A minibinder against a surface loop of a putative N-formylglutamate amidohydrolase

The binder covers a long loop rich in proline, glycine and alanine, together with the helix ends that flank it and the edge of a second loop. With so many small residues, this surface offers shallow nonpolar patches and exposed backbone. The target is a putative N-formylglutamate amidohydrolase from Sphingomonadales, possibly just one domain of it. All structures and outcomes here come from prediction, and no binding has been measured.

Target sequence: MRAAEYLPGTPGRLLIIADHASNAVPVEIALGVGAADLQKHIAWDIGTAALARSLSAALAAPAILATASRLVADCNRAPEDDGAIPPASDGIPVPGNALGADARQARLAAWHEPYHAAIADALDRLSPRLLVSIHSFTPGLASRPEETRPWQVALLYNRDDRAARIAMRVLAAEGLTVGDNQPYSGAVYGYTTDRHAEARGLAYLTFEIRQDMLADEGAIAAWTQRLGRVIGSFESELVEVIS

Starting binder, 64 residues: MMTIKETVELFYPNLKKEGKTKEEMIEFLFKLLTGEGFIFEDGGKPVKDEMLDEILDEVEKENQ

Computed backbone of the complex, before any changes:
Amino acid sequence: MRAAEYLPGTPGRLLIIADHASNAVPVEIALGVGAADLQKHIAWDIGTAALARSLSAALAAPAILATASRLVADCNRAPEDDGAIPPASDGIPVPGNALGADARQARLAAWHEPYHAAIADALDRLSPRLLVSIHSFTPGLASRPEETRPWQVALLYNRDDRAARIAMRVLAAEGLTVGDNQPYSGAVYGYTTDRHAEARGLAYLTFEIRQDMLADEGAIAAWTQRLGRVIGSFESELVEVIS
Amino acid sequence: MMTIKETVELFYPNLKKEGKTKEEMIEFLFKLLTGEGFIFEDGGKPVKDEMLDEILDEVEKENQ
């Protein structure tokens, strides 16, 4: 199994990425996590693979999806972050991630760095004007049952909020409750977009969609059309600013 | 929700397989038990090195 799956598309417009698209665990890795827990949000961003594929097809846009569970290697964490090889998530232990230094480095070299190399290579080859990162979040954490999550979708950004501001306005006009770096901040949880977009001065959109919004094919189709409208609005406004 | 000892029991085989010393195991387990994303049911008692030292002795004996 390769660390990244590439979906071909037309160069020069955008690149779609999904850091947490899969809950797959390579056969050589024993995490000590049961099959039922691998279906949960701790192992992947539920609905994002389906949405990324649908959006890639609808826009004829290239996409890169991580092929292993975030429990194998969390591609959206710095390699020196303990959370890149998480020993637990949302109260569920991952005892197979109790690794020594050599085993930890081998895990990252197999599943973390090749994913990021694929993104860097695609950015160099395809020269997109926008990086689109697709994430989803659970409506509720088992470890924090008192926290409410009213946002249906959030935009996460670090320093560059150009595209995020447009996206938030468009989504709010469609009647959605939109998070502005809530529940997760792009200043904290944005390793991939910091590495590949912020560092290059490349505009980006990081969507965090509440997972109940992505529950079936009809919902995926509706969100595909919605994200298409958001991306189109960014593109229209970018041309106006430059002109 | 797991107790502290149950957590140690769960992680010990892999920590031992990786050749960690007892001191290294205590460091790993302390970070785990006090870090994000973990819940245990021992009533919020502070995790301490001495507690982990004693529990590791028990777990090691049980695994002989």
């Amino acid at each position: 199994m390769r660390a990244a799956e590439y979906l071909p598309g037309t160069p020069g417009r955008l690149l779609i990425i999904a850091d947490h698209a899969s809950n797959a665990v390579p056969v050589e890795i024993a995490l000590g996590v049961g099959a039922a827990d691998l279906q949960k949000h701790i192992a992947w961003d539920i609905g994002t693979a389906a949405l990324a594929r649908s959006l890639s097809a609808a826009l004829a846009a290239p996409a890169i999806l991580a092929t292993a569970s975030r429990l194998v290697a969390d591609c959206n964490r710095a390699p020196e972050d303990d959370g890149a090889i998480p020993p637990a998530s949302d109260g569920i232990p991952v005892p197979g991630n109790a690794l020594g230094a050599d085993a930890r480095q081998a895990r990252l070299a197999a599943w973390h760095e090749p994913y990021h190399a694929a993104i860097a290579d695609a950015l160099d080859r395809l020269s997109p004007r926008l990086l689109v990162s697709i994430h989803s979040f659970t409506p509720g954490l088992a470890s924090r049952p008192e926290e409410t999550r009213p946002w249906q979708v959030a935009l996460l950004y670090n320093r560059d909020d150009r595209a995020a501001r447009i996206a938030m306005r468009v989504l709010a006009a469609e009647g959605l409750t939109v998070g502005d770096n809530q529940p997760y901040s792009g200043a904290v949880y944005g390793y991939t977009t910091d590495r590949h977009a912020e560092a290059r001065g490349l505009a980006y959109l990081t969507f965090e969609i509440r997972q109940d919004m992505l529950a079936d094919e009809g919902a995926i189709a509706a969100w595909t059309q919605r994200l298409g409208r958001v991306i189109g609005s960014f593109e229209s406004e970018l041309v106006e600013v430059i002109s | 929700m797991m107790t502290i000892k149950e957590t140690v029991e769960l992680f010990y085989p892999n920590l031992k397989k990786e050749g960690k010393t007892k001191e290294e195991m205590i460091e790993f387990l302390f970070k785990l038990l006090t870090g994000e994303g973990f819940i245990f049911e021992d009533g919020g008692k502070p995790v301490k090195d001495e507690m982990l030292d004693e529990i590791l002795d028990e777990v090691e004996k049980e695994n002989q």

The binder's first helix lays Leu10, Phe11 and Leu15 along the target's Pro93 to Ala98 stretch, while Asn14 and Glu18 hydrogen bond to the backbone of target Pro95 and Gly100. From the second helix, Phe28 and Leu32 rest on target Pro87, and Lys31 forms a salt bridge with target Asp82. The following binder loop, at Gly37, Phe38 and Ile39, meets target Ala88 to Pro93 and Ser143. Each design is compared with the parent sequence, the best one so far.

The first design, G37D + F38Y, is predicted to be severely damaging. In the parent, binder Gly37 makes backbone hydrogen bonds with target Asp90 and Gly91, and Phe38 lies on Ala88 and Pro93. The variant has no reliable placement, so the replacements cannot be judged separately.

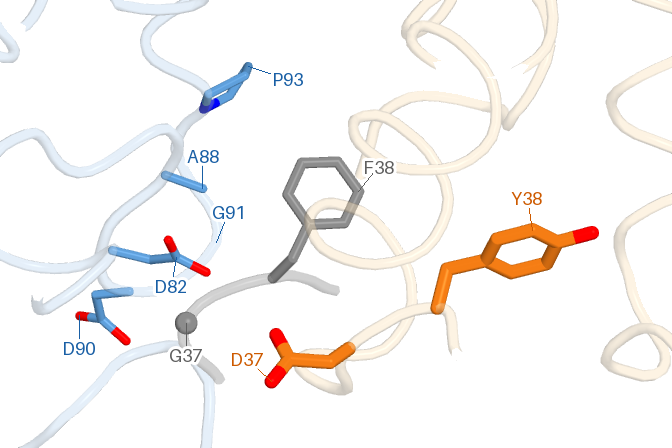
G37D + F38Y overlaid on the parent pose near target Ala88, Asp90, Gly91 and Pro93, with old side chains gray, new ones orange and target residues blue. Dashes in these pictures mark polar contacts in a single prediction; only those that persist from model to model count as bonds in the text.

K20F + M51E is predicted to be strongly advantageous. Binder Lys20, in the loop after the first helix, only grazes target Leu99 and Gly100, whereas Phe20 settles against both, and Glu18 gives up its packing on Gly100. An aromatic ring plausibly covers this nonpolar patch better than a flexible, charged lysine. Position 51, in the third helix, makes no lasting contact either way, though its contribution is not isolated. Both replacements enter the parent sequence, in which the binder loop at 37 to 39 now makes little contact.

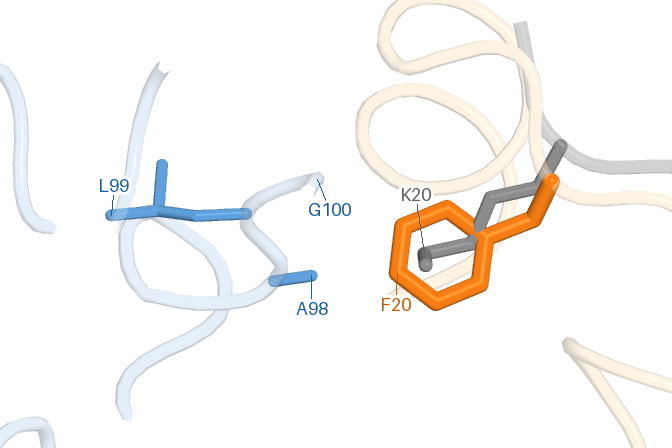
K20F beside target Ala98, Leu99 and Gly100.

E27K + I39V + E41S + K48E is predicted to be tolerated, with no real change. Val39 picks up target Ser143, while the other positions stay clear of the target, which may be why even charge reversals matter little. The parent is kept.

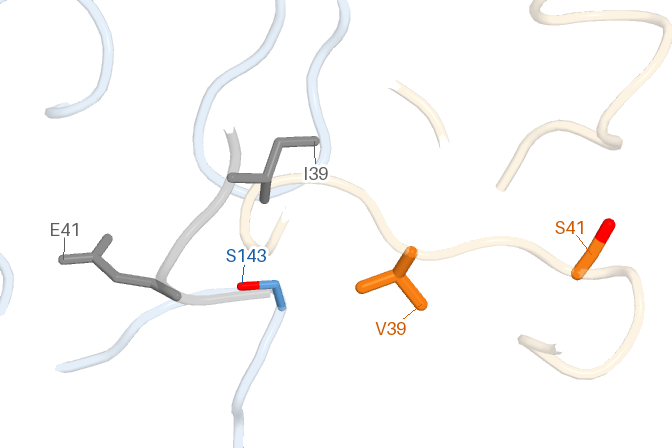
I39V + E41S near target Ser143.

The prediction for F40Y + D42S is also neutral. Neither loop position engages the target before or after, and binder Phe11 slips off target Pro87 at no evident net cost. Neither replacement is adopted.

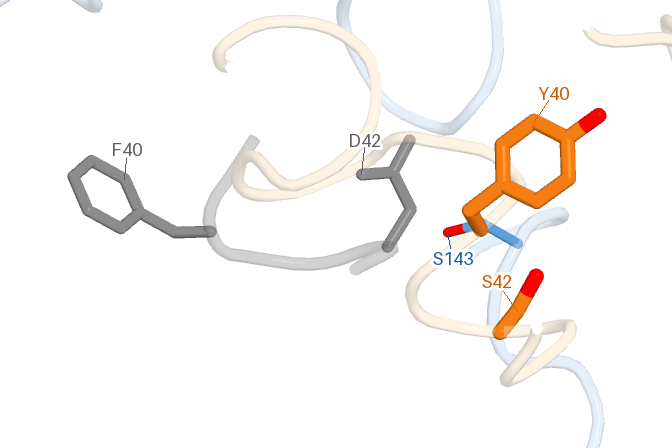
F40Y + D42S near target Ser143.

M2I + N14S + L15K + E41D is predicted to be very damaging, and the complex becomes uncertain. In the parent, Met2 merely brushes target Pro93 and Glu41 is free. Suspicion falls on the first helix, where serine may be too short to reproduce Asn14's bond to Pro95, and lysine puts a charge where Leu15 covers Ala98.

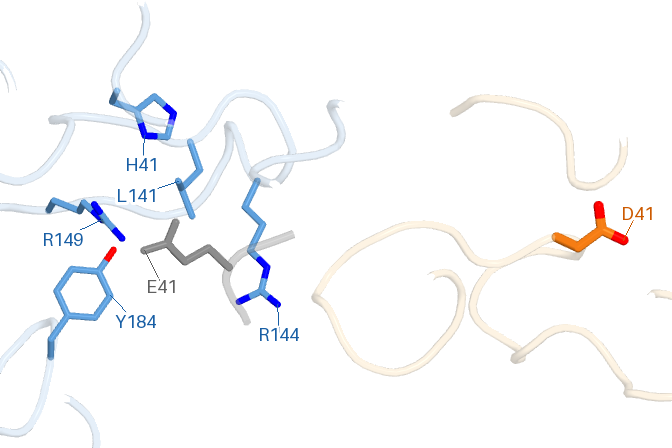
E41D overlaid on the parent pose near target His41, Leu141, Arg144, Arg149 and Tyr184.

Heavy damage is predicted for L15Y + F38D + E41D + D42E. The binder shifts: Tyr15 loses the leucine's contact with target Ala98, Asp38 leaves Ala88, and Asp41 just reaches Ser143. Binder Phe11 moves off Pro87, both it and Phe20 gain Ala98, and Asn14 trades its hydrogen bond from Pro95 to Ala98. Tyrosine may be too bulky for the leucine's place, and aspartate is a poor partner for a nonpolar surface.

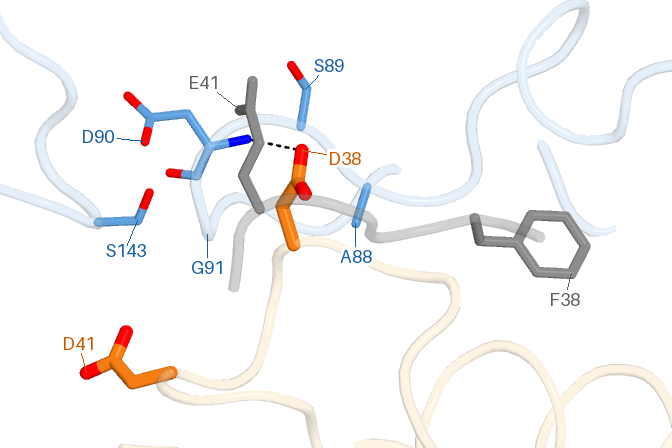
F38D + E41D beside target Ala88 to Gly91 and Ser143.

L10V + E18I + K31R + E41D is predicted to be highly damaging and yields no dependable pose. Valine shortens the side chain that spans target Pro93 and Pro95, and isoleucine cannot make Glu18's hydrogen bond to Gly100. Arginine keeps the charge that pairs with Asp82, but its own effect is hidden among the others.

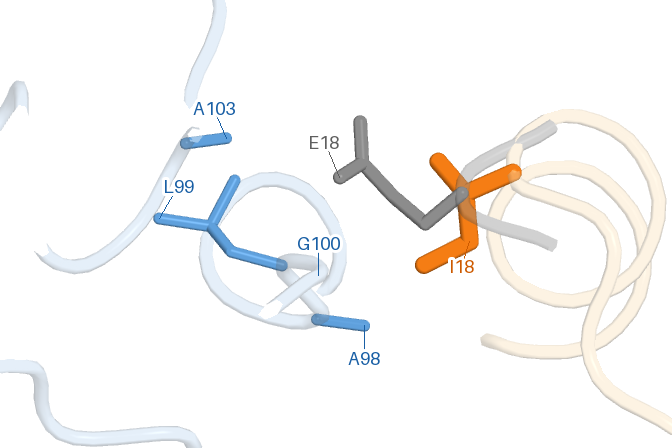
E18I near target Ala98, Leu99, Gly100 and Ala103.

For K31L + L32Y + F38V + F40M, the prediction is again severely damaging, with no convincing complex. Leucine at 31 removes the charge needed for the salt bridge to target Asp82, and tyrosine may crowd the spot where Leu32 meets Pro87. Valine also shrinks the side chain beside Ala88. Any of these could contribute.

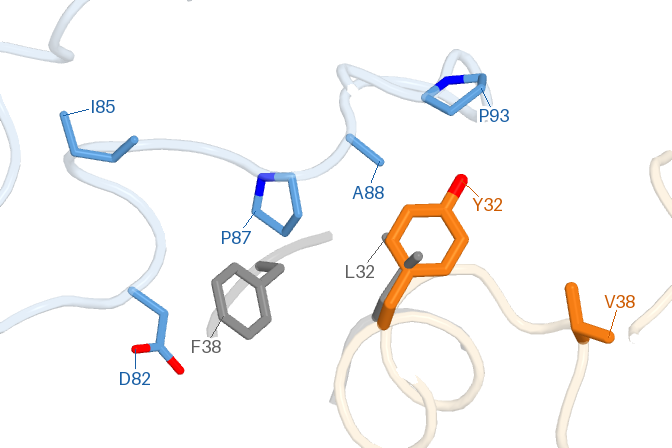
L32Y + F38V near target Asp82, Ile85, Pro87, Ala88 and Pro93.

L10F + F38L is predicted to be strongly damaging. Phe10 still lies on target Pro93 and Pro95, Leu38 sits against Ala88 and Pro93 where phenylalanine only skimmed Ala88, and binder Asn14 adds packing on Pro95. The contacts do not explain the loss, and they show that touching more of the target need not make a better design.

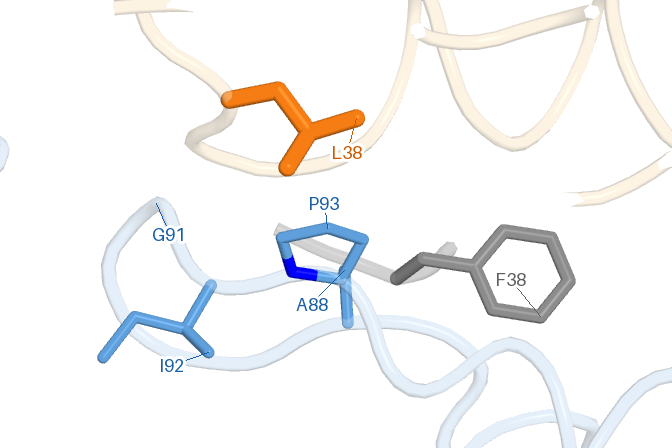
F38L beside target Ala88, Gly91, Ile92 and Pro93.

E18L + G37Q + F40Y + D42K is predicted to be very damaging, leaving the binder without a settled position. Of these residues, only Glu18 holds the target in the parent. Leucine might preserve its packing on Leu99 but cannot bond to the Gly100 backbone, a likely cost that echoes the design containing E18I.

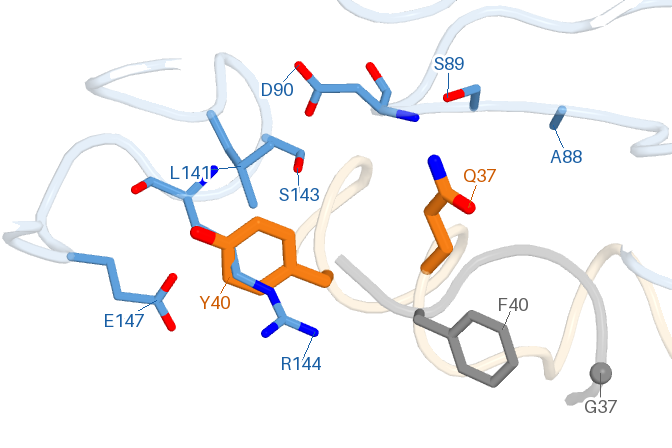
G37Q + F40Y overlaid on the parent pose near target Ala88 to Asp90, Ser143 and Arg144.

N14D + I39M is predicted to be damaging, though less drastically. Asp14 rests against target Pro95 but loses the hydrogen bond, and position 39 stays out of contact. A proline backbone offers only a carbonyl acceptor, so exchanging asparagine's donor amide for a carboxylate is the probable cause.

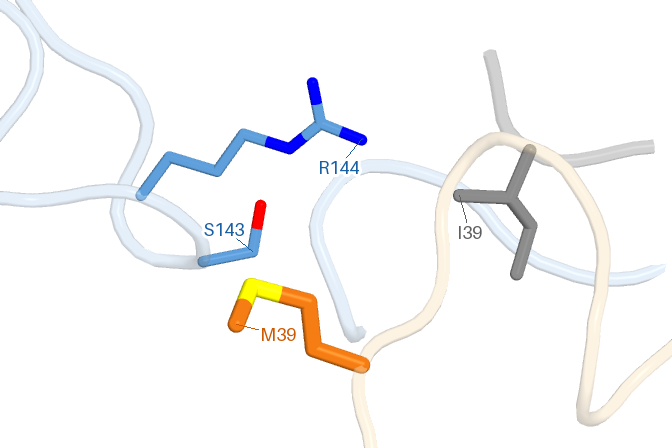
I39M near target Ser143 and Arg144.

Severe damage is predicted from F11D + N14L + F20N + F28V, for which no trustworthy pose emerges. Binder Phe11 covers target Pro87 and Pro93 to Pro95, Phe20 covers Leu99 and Gly100, and Phe28 covers Ala98. Removing these rings along with Asn14's donor presumably dismantles most of the interface.

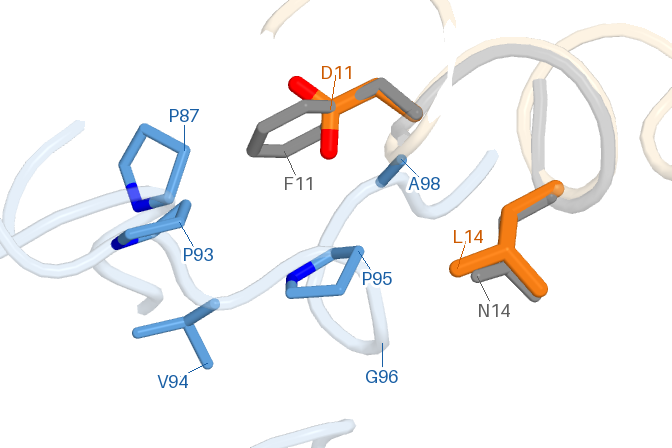
F11D + N14L overlaid on the parent pose near target Pro87, Pro93 to Gly96 and Ala98.

N14M + E18S + F38Y + D42E is predicted to be damaging. Met14 spreads over target Pro95, Gly96 and Ala98 without a hydrogen bond, and Ser18 keeps Leu99 but bonds to the backbone of Ala98 instead of Gly100. Tyr38 swings toward Asp82, Gly83 and Pro87, while Glu42 pairs with Arg144 but approaches the like charge of Glu147. The new contacts apparently fail to repay the loss of the original backbone bonds.

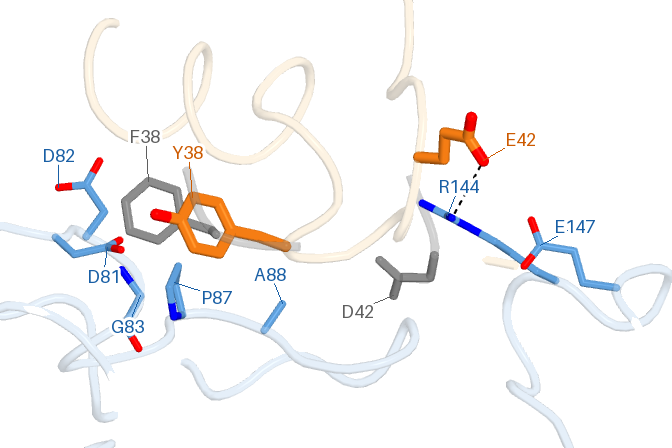
F38Y + D42E among target Asp82, Gly83, Pro87, Arg144 and Glu147.

G37D + I39Y is predicted to be tolerated, leaving the parent in place. Asp37 makes no persistent contact, Tyr39 lightly touches target Ser143, and binder Met2 gains packing on Pro93. Position 37 can therefore accept a side chain, at least in this background.

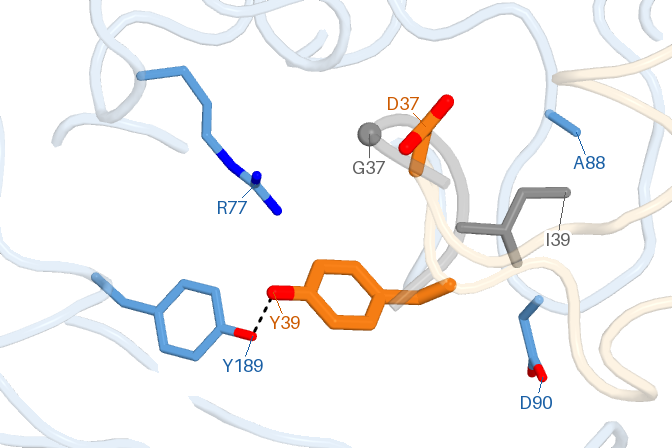
G37D + I39Y near target Arg77, Ala88, Asp90 and Tyr189.

G35S + G37E + F38Y + I39E is predicted to be advantageous. Where glycine had come away from the target, Glu37 lies against Ala88 and Ser89, hydrogen bonds to the backbone of Asp90, and pairs backbone to backbone with Gly91. Tyr38 goes beyond phenylalanine's glancing contact to cover Ala88 and Pro93. Ser35 stays clear, Glu39 grazes Gly91 and Ser143, and binder Phe11 lets go of Pro87. Reseating the loop probably explains the gain, though no single replacement can claim it, and G37D + F38Y fared badly in the starting sequence. All four join the parent sequence.

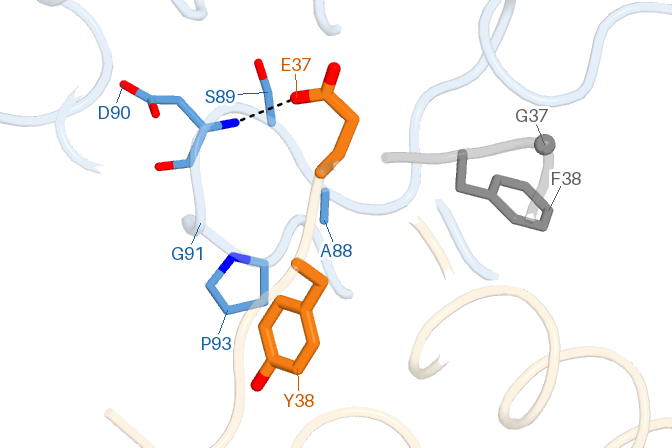
G37E + F38Y against target Ala88 to Gly91 and Pro93.

F11K + F28Q is predicted to be extremely damaging, with no credible docking. In the parent, Phe11 lies across target Pro93, Val94 and Pro95, and Phe28 bridges Pro87 and Ala98. Flat rings suit proline surfaces, and flexible polar chains probably cannot stand in for them. The binder's own core may suffer too.

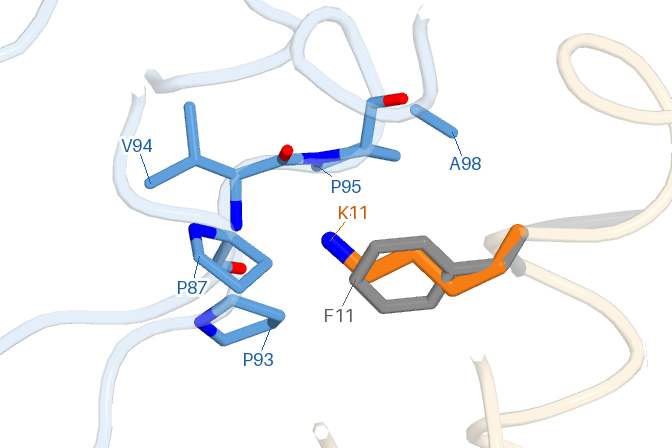
F11K overlaid on the parent pose near target Pro87, Pro93 to Pro95 and Ala98.

Damage is also predicted for E18S + E37D + Y38F + E39I. Ser18 again bonds to target Ala98 in place of Gly100. The shorter Asp37 keeps Ala88 and the Gly91 pairing but loses Ser89 and the bond to Asp90. Phe38 matches tyrosine's contacts, Ile39 rests on Gly91 and Ser143, and Asn14 adds packing on Pro95. The reach of the glutamates at 18 and 37 seems to matter more than this extra packing.

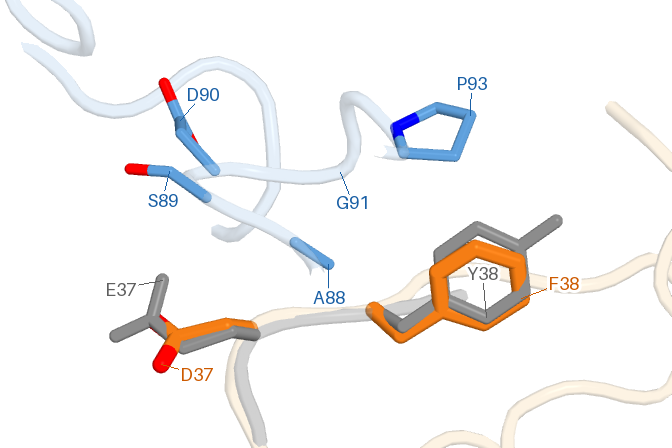
E37D + Y38F against target Ala88 to Gly91 and Pro93.

The best design overall carries K20F + G35S + G37E + F38Y + I39E + M51E and is predicted to be far better than the start. Its interface is modelled with confidence and includes a salt bridge from the unchanged binder Glu36 to target Arg144.

Final sequence: MMTIKETVELFYPNLKKEGFTKEEMIEFLFKLLTSEEYEFEDGGKPVKDEELDEILDEVEKENQ

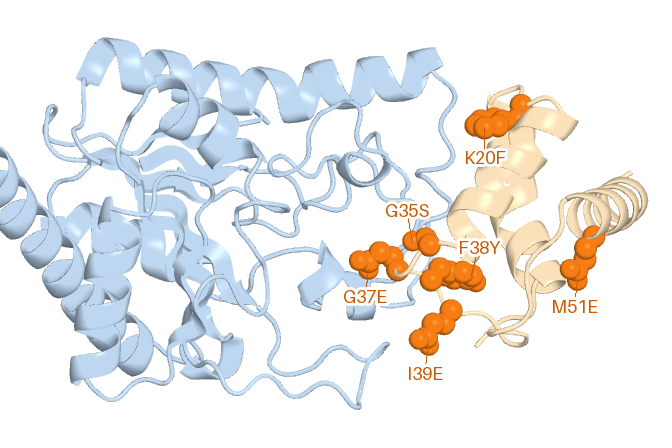
The final complex, with the target pale blue, the binder pale orange and the side chains that differ from the start as orange spheres.

Against this target, the predictions favor nonpolar cover for the long loop: binder Leu10 and Phe11 on the Pro93 to Pro95 stretch, Leu15 and Phe28 on Ala98, Phe28 and Leu32 on Pro87, Phe20 on Leu99 and Gly100, and an aromatic residue at 38 on Ala88 and Pro93. They also favor polar side chains that reach exposed backbone, with Asn14 donating to Pro95, Glu18 meeting Gly100 and Glu37 meeting Asp90. Lys31 and Glu36 complement target Asp82 and Arg144, while binder positions 27, 39 to 42 and 48 appear more permissive. Since the replacements all come in groups, these preferences remain inferences. The predictions argue against polar or charged residues in place of the interface rings, resizing the contacting leucines, and trading backbone hydrogen bonds for extra packing.